Biochemist: What is the target, and where does the binder sit?

Structural biologist: It is a DUF4440 domain-containing protein from Actinomycetes, possibly one domain of a longer chain. The site combines aromatic and polar side chains on its strands with neighbouring helices and loops.

Biochemist: Here is the target sequence: MPDTTDVIAAAEARAAALADGDAARLLELLHPDFCWTTHTGQVFDRTDYVRRNTEGVTVWRSQALVDPRVRVVGDTAVLLAEVADVVLGADGEPETFRMPMTQVWVRRGAGWVCLAGHAGPRLTATPTAG

And here is the starting minibinder, 70 residues long: MFDEDIENLSDEELEKYVDEVEKAVKNMEADGKELRVIKPELFARAKNAKDPELGKKLYKKLEKIFDYPN

A model of the two together, with the target as the first chain:
């Protein structure tokens, strides 16, 4: 059973649900006790997370997971990745924010749901080698 | 809820307004669609503050207010 593949697929489905503003799909992918810790230490529970990301405050274009790595221990999986979030920024134009991210996924029924996530510090622009 | 003419606020009025926005967002009392409209206006006004040190402080505060869970 390719648990690593299934966890990455679930994380990609969560990213797609953000991009689509799909609150129902987000709720299906989040554990009832879900919480998210942002890069500045703010904590959002499941309801607040979904409302913030689907009711107009945050306007998502995409989230890309870069080089995701998964560690599965029993019914728990830890996903480590850099993410590239594209959201409407301060001037109303799309802006990309990159940061390291840890996500915790757990088995529930036939699938995986996100129990928690933590965003690390936002990365500054990486200079292209000259 | 957020019907101020942001462009014409004094720096002191802007600081108070940002505090009110912060409270509304933290208390889940803010309409997300209304916030989306005022967000670029708030950042622009902070960037153009008469006192540049206050402007920087308010800009960083706005970044925290509009920080998003991902």
């Amino acid at each position: 059973m390719p648990d690593t593949t299934d966890v990455i697929a679930a994380a990609e489905a969560r990213a797609a649900a953000l991009a689509d503003g799909d609150a129902a799909r987000l709720l299906e992918l989040l554990h009832p006790d879900f919480c998210w810790t942002t890069h500045t230490g703010q904590v959002f529970d499941r309801t607040d997370y979904v409302r913030r990301n689907t009711e107009g405050v945050t306007v998502w274009r995409s989230q890309a997971l870069v080089d995701p790595r998964v560690r599965v221990v029993g019914d728990t999986a830890v996903l480590l990745a850099e993410v590239a979030d594209v959201v409407l920024g301060a001037d109303g134009e799309p802006e990309t924010f990159r940061m390291p991210m840890t996500q915790v996924w757990v088995r529930r029924g036939a699938g995986w749901v996100c129990l928690a996530g933590h965003a690390g510090p936002r990365l500054t622009a990486t200079p292209t080698a000259g | 809820m957020f019907d101020e003419d942001i462009e014409n606020l004094s720096d002191e009025e802007l600081e108070k307004y940002v505090d009110e926005v912060e409270k509304a967002v933290k208390n889940m009392e803010a309409d997300g669609k209304e916030l989306r409209v005022i967000k670029p206006e708030l950042f622009a006004r902070a960037k153009n503050a008469k006192d540049p040190e206050l402007g920087k402080k308010l800009y960083k505060k706005l970044e925290k207010i509009f920080d998003y869970p991902n």

How do they meet?

Structural biologist: All structures and binding effects here are computed predictions, not laboratory measurements. The binder's second helix lies against target loops around Val57 and Ala90, while its C-terminal tail reaches target Trp36, Trp60 and Asp85. Each round compares a change with the reference, meaning the best design so far.

Biochemist: The first round changes binder proline 40 to valine. The proline, in the second helix, rests against target Asp91.

Structural biologist: That is a predicted gain, and the variant becomes the reference. Val40 only grazes target Ala90, Asp91 and Gly92, but contacts shift elsewhere: target Arg52 now hydrogen-bonds to the backbone of binder Val25 and Lys26 instead of Ile65. Removing a proline may let the helix settle more favorably.

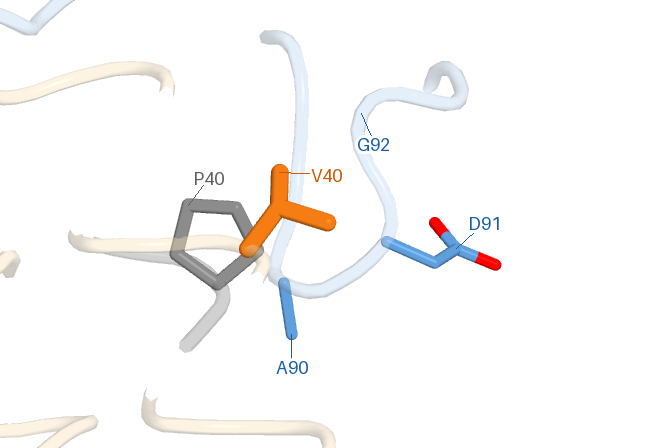
Binder proline 40 (gray) to valine (orange), with target Ala90, Asp91 and Gly92 in blue. These views use one predicted model apiece and draw its polar contacts as dashes; the text goes by what most predictions agree on, which may be fewer bonds.

Biochemist: What about tyrosine 68 to proline, in the binder's tail? The tyrosine hydrogen-bonds to target Asp85 and lies against Thr58, Trp60, Val87, Phe97 and Arg122.

Structural biologist: It is far inferior by the score. The binder cannot be placed reliably, so its new contacts are unknown. Losing both the aromatic ring and its hydroxyl is a plausible cause.

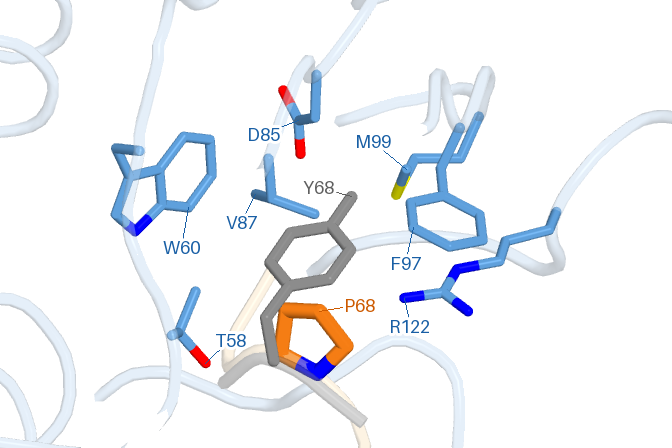
Binder tyrosine 68 to proline, with target Trp60, Asp85, Val87 and Phe97.

Biochemist: And binder arginine 36 to alanine? From the second helix, the arginine hydrogen-bonds to the backbone of target Gly56 and touches Val57 and Val59.

Structural biologist: The predicted effect is strongly negative. Ala36 just brushes target Leu88, and binder Val25 and Lys26 lose their bonds to target Arg52, although the tail picks up contacts. A methyl group presumably cannot replace arginine's reach or hydrogen bonding.

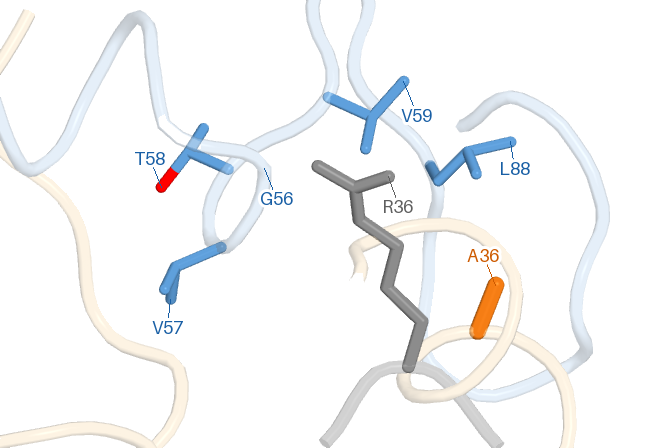
Binder arginine 36 to alanine, with target Gly56, Val57, Val59 and Leu88.

Biochemist: How does binder tyrosine 68 to valine fare, at the position bonded to target Asp85 and set against Trp60 and Phe97?

Structural biologist: It brings a large predicted loss, with no dependable binding arrangement. Valine spares the backbone proline's constraint, which suggests that the missing tyrosine is itself the problem, and that a small hydrophobic group cannot stand in.

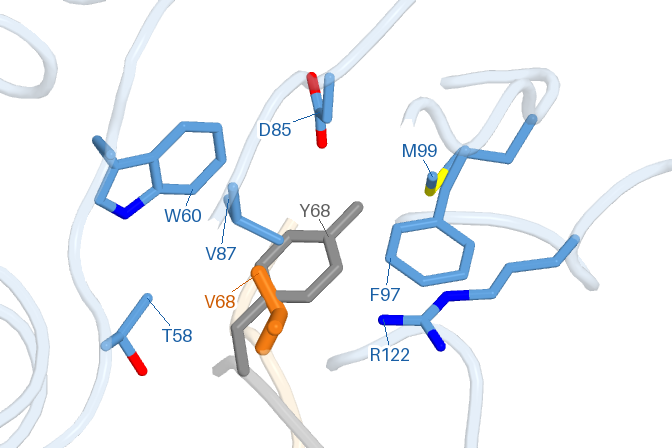
Binder tyrosine 68 to valine, with target Trp60, Asp85, Val87 and Phe97.

Biochemist: Next door is binder proline 69 to isoleucine. The proline touches target Phe44, Arg52, Asn53 and Thr58, and its backbone hydrogen-bonds to Asn53.

Structural biologist: This is predicted to be helpful, and it is carried forward. Ile69 keeps the backbone bond and nestles among target Thr38, Phe44, Tyr49 and Arg52, while the backbone of binder Asn70 gains a bond to target Arg14. The larger, branched side chain probably fills this partly aromatic patch better.

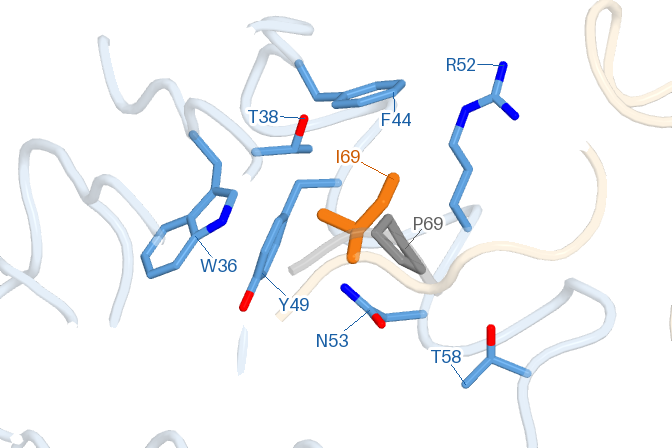
Binder proline 69 to isoleucine, with target Thr38, Phe44, Tyr49 and Arg52.

Biochemist: What happens with phenylalanine 66 to isoleucine, in the binder's third helix? The ring leans on target Val57.

Structural biologist: It is predicted to be very harmful, and the binder's placement becomes uncertain. The Val57 contact alone hardly explains so much. The ring might also support the binder's fold where the tail emerges.

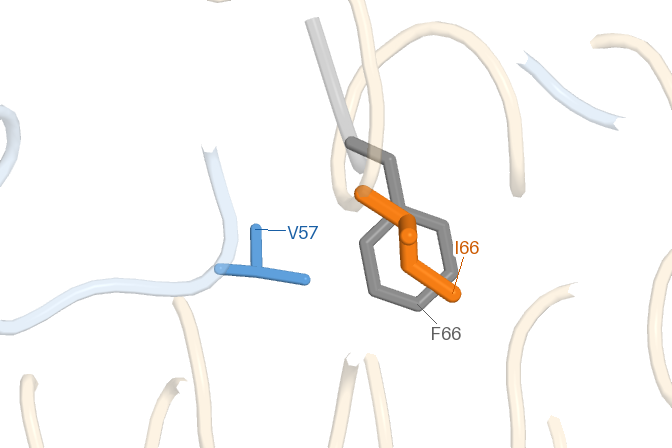
Binder phenylalanine 66 to isoleucine, with the variant laid onto the earlier design's pose beside target Val57.

Biochemist: Then comes asparagine 70 to phenylalanine, at the binder's tip. Its side chain hydrogen-bonds to target Trp36 and Asp85, its backbone to Arg14 and Tyr49, and it touches Trp60 and Met101.

Structural biologist: The variant is far inferior by the score. Phe70 meets a broad surface including target His39, Trp60, Val87 and Phe97, and its backbone bonds to Trp36, but the bonds to Arg14, Tyr49 and Asp85 disappear. The ring seems to pull the tip from its polar partners, a cost the added packing does not repay.

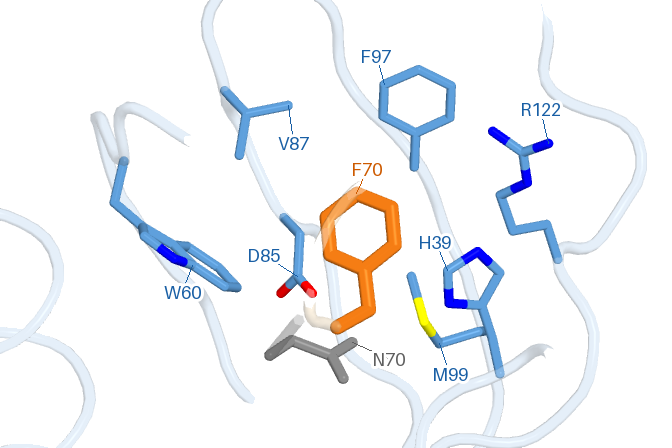
Binder asparagine 70 to phenylalanine, with target His39, Trp60, Asp85 and Phe97.

Biochemist: How about binder methionine 28 to arginine? This loop residue lies against target Arg51 and Arg52.

Structural biologist: The predicted loss is large. Arg28 forms a salt bridge with target Asp48, yet binder Val25 and Lys26 let go of target Arg52, and binder Arg36 loses its bond to target Gly56. A positive charge may sit poorly beside the target's arginines, and the new salt bridge apparently cannot offset the rearrangement.

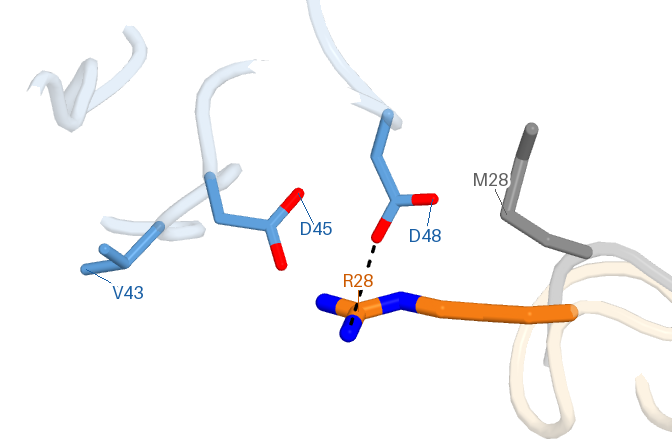
Binder methionine 28 to arginine, with the old binder laid onto the new pose near target Val43, Asp45 and Asp48.

Biochemist: And glutamate 20 to isoleucine, in the binder's first helix? The glutamate has no consistent contact with the target.

Structural biologist: This variant is superior by the score and becomes the reference. Ile20 makes no lasting contact either, so the interface does not explain the result. An effect on the binder's own fold is possible.

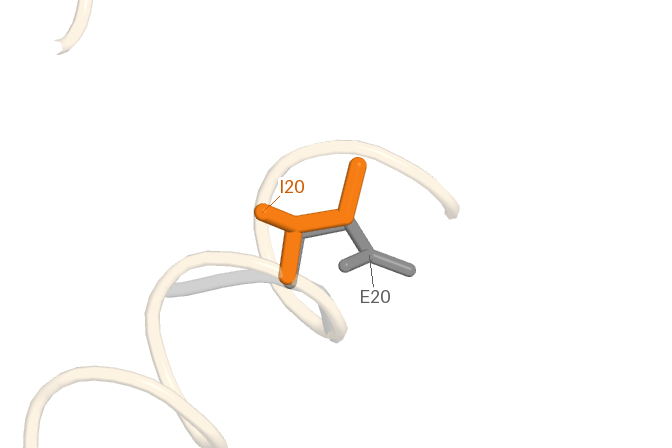
Binder glutamate 20 to isoleucine, with no target residue close enough to be drawn.

Biochemist: What of binder arginine 36 to phenylalanine? The arginine now hydrogen-bonds to the backbone of target Gly56 and Val57, and lies along Val57 and Val59.

Structural biologist: The predicted effect is strongly negative. Phe36 still touches those valines but cannot donate hydrogen bonds from its side chain. Together with alanine, this suggests that the target loop needs a long donor as well as packing.

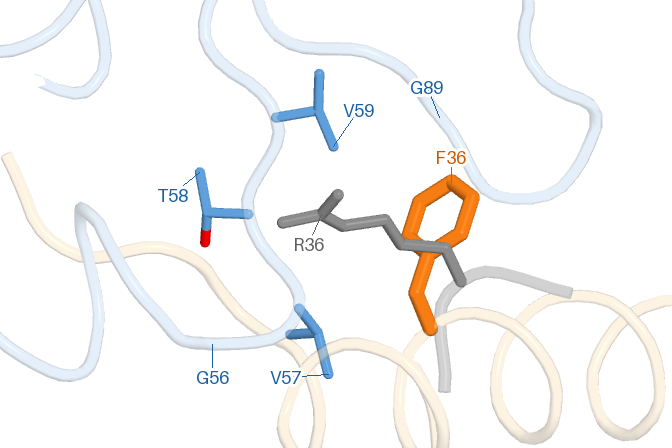
Binder arginine 36 to phenylalanine, with target Gly56, Val57 and Val59.

Biochemist: Now take binder asparagine 70 to glutamine, at the tip bonded to target Arg14, Trp36, Tyr49 and Asp85.

Structural biologist: It is predicted to be harmless, about level with the reference, which keeps asparagine. Gln70 retains the bonds to target Arg14, Tyr49 and Trp36, trades Asp85 for His39, and touches Met99, Met101 and Ala119. Unlike phenylalanine, a longer amide seems able to adjust while the backbone stays anchored.

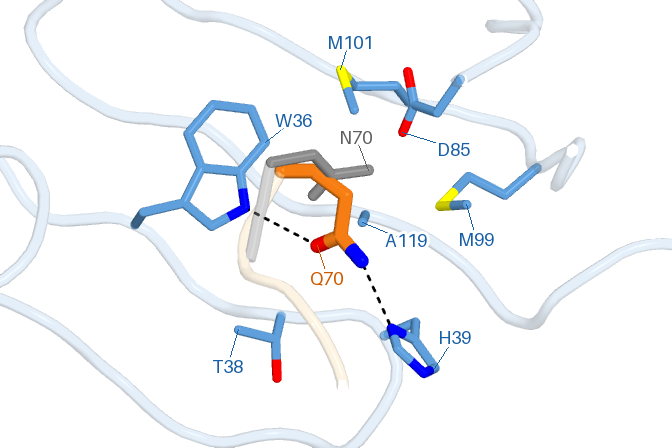
Binder asparagine 70 to glutamine, with target Trp36, His39, Asp85 and Met101.

Biochemist: Binder tyrosine 68 to proline comes up again, on the present reference. The tyrosine still bonds to target Asp85 and contacts Thr58, Trp60, Val87 and Phe97.

Structural biologist: Again there is a large predicted loss. This time the binder can be placed, and Pro68 reaches only target Val87 and Phe97. The missing Asp85 bond and Trp60 contact support the idea that this spot wants both ring and hydroxyl.

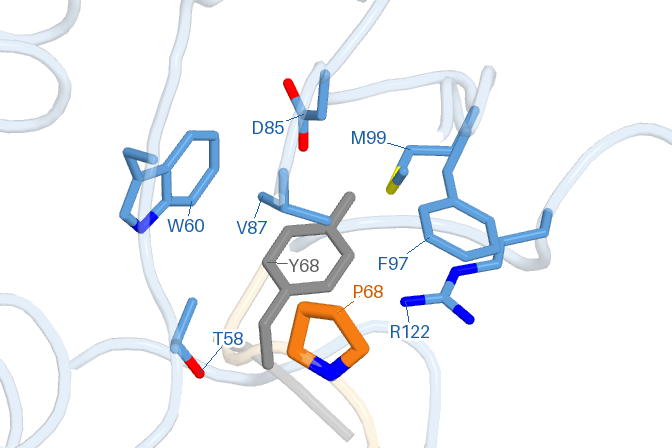
Binder tyrosine 68 to proline, with target Thr58, Trp60, Asp85, Val87 and Phe97.

Biochemist: What does valine 25 to leucine do, in the binder's first helix? The valine's backbone hydrogen-bonds to target Arg52.

Structural biologist: It is inferior by the score. Leu25 reaches target Val57, but the Arg52 bond is gone. Although leucine has the same backbone atoms, its longer side chain may nudge them out of position.

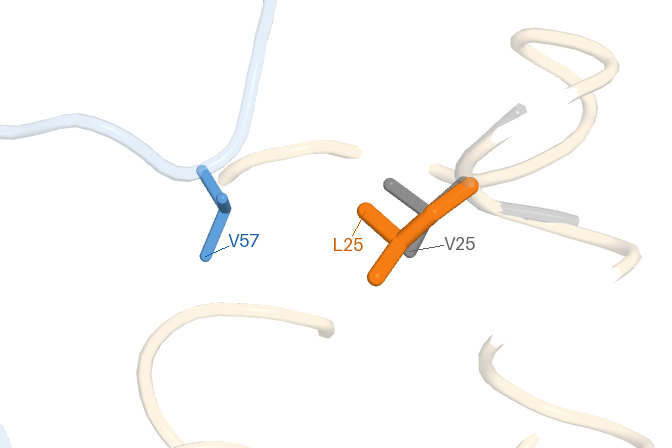
Binder valine 25 to leucine, with target Val57.

Biochemist: And leucine 35 to phenylalanine, where the binder's second helix rests on target Val57?

Structural biologist: That is predicted to be very harmful. Phe35 still touches Val57, but binder Val25 loses its bond to target Arg52, and binder Val40 leaves target Asp91. The bulkier ring may wedge the surfaces apart.

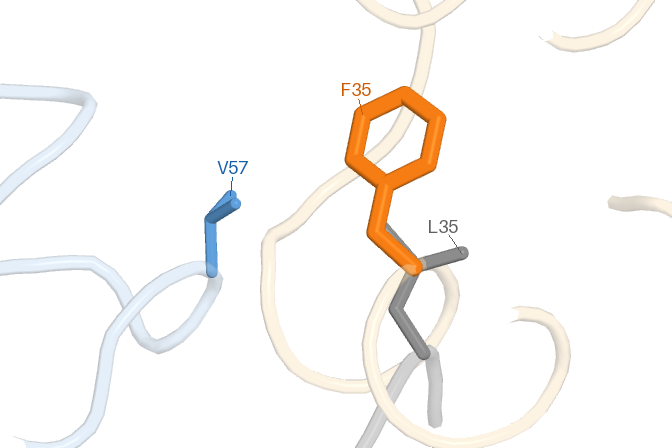
Binder leucine 35 to phenylalanine, with target Val57.

Biochemist: How does binder isoleucine 69 to alanine turn out? The isoleucine sits among target Thr38, Phe44, Tyr49 and Arg52.

Structural biologist: It gives a large predicted loss. Ala69 keeps target Phe44, Tyr49 and the backbone bond to Asn53, but no longer reaches Thr38 or Arg52. That arginine switches from binder Val25, Lys26 and Met28 to the backbone of Ile65 and Asp67. With isoleucine ahead of both proline and alanine, hydrophobic bulk probably matters here.

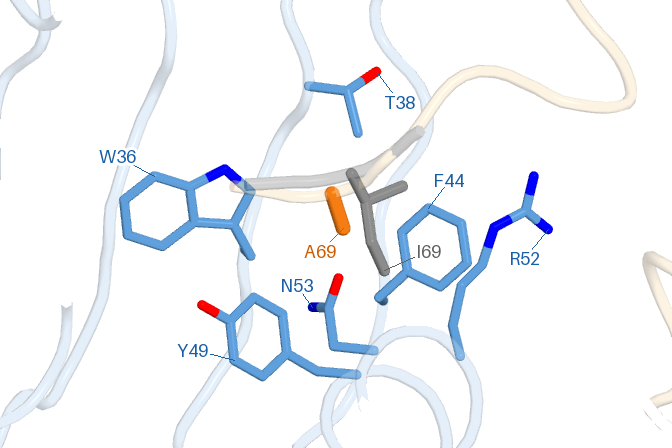
Binder isoleucine 69 to alanine, with target Thr38, Phe44, Tyr49 and Arg52.

Biochemist: What about binder methionine 28 to tyrosine, in the loop against target Arg51 and Arg52?

Structural biologist: The result is far inferior by the score. Tyr28 touches the same arginines, yet binder Val25 and Lys26 lose their bonds to Arg52. Since a neutral ring and a charged arginine both do this, methionine's slim, flexible shape may be what permits those bonds.

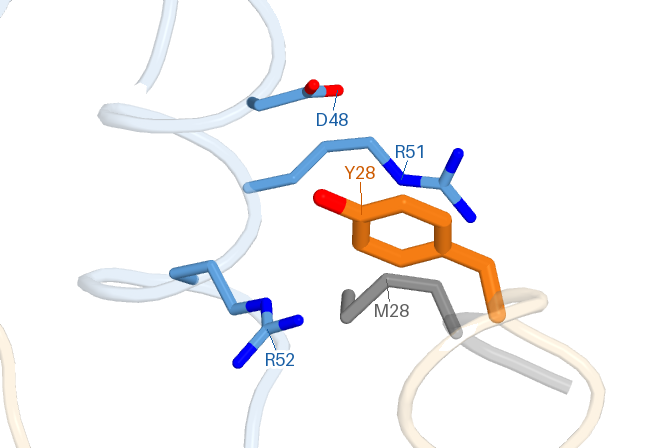
Binder methionine 28 to tyrosine, with target Asp48, Arg51 and Arg52.

Biochemist: Which design comes out best overall?

Structural biologist: The one combining proline 40 to valine, proline 69 to isoleucine and glutamate 20 to isoleucine. It is far superior to the start by the score, and its interface is predicted with confidence.

Its sequence is: MFDEDIENLSDEELEKYVDIVEKAVKNMEADGKELRVIKVELFARAKNAKDPELGKKLYKKLEKIFDYIN

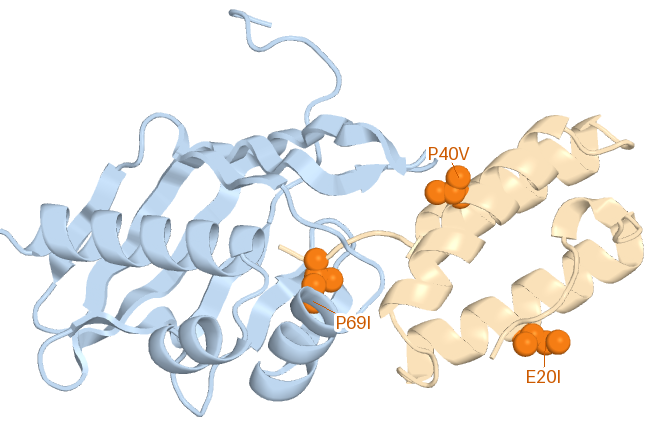
The whole final complex, with the target pale blue, the binder pale orange and the changed binder side chains Ile20, Val40 and Ile69 as orange spheres.

Biochemist: So what does this target want from a binder?

Structural biologist: The predictions favor a tail with tyrosine at 68, bonding to target Asp85 beside Trp60 and Phe97, and a sizeable hydrophobic residue such as isoleucine at 69, against target Phe44 and Tyr49. Position 70 suits either asparagine or glutamine, with its backbone held by target Arg14 and Tyr49.

They also favor surrounding target Val57 with binder Leu35, Phe66 and Arg36, the arginine hydrogen-bonding to that loop's backbone. Binder Met28 and Val25 suit the approach to target Arg52. Valine is preferred over proline at binder position 40, and isoleucine over glutamate at 20, away from the interface.

They disfavor shrinking binder positions 36, 66, 68 or 69, placing aromatic rings at 28, 35, 36 or 70, and using arginine at 28 or leucine at 25. In these predictions, extra packing or a new salt bridge is generally a poor trade for the backbone hydrogen bonds already in place.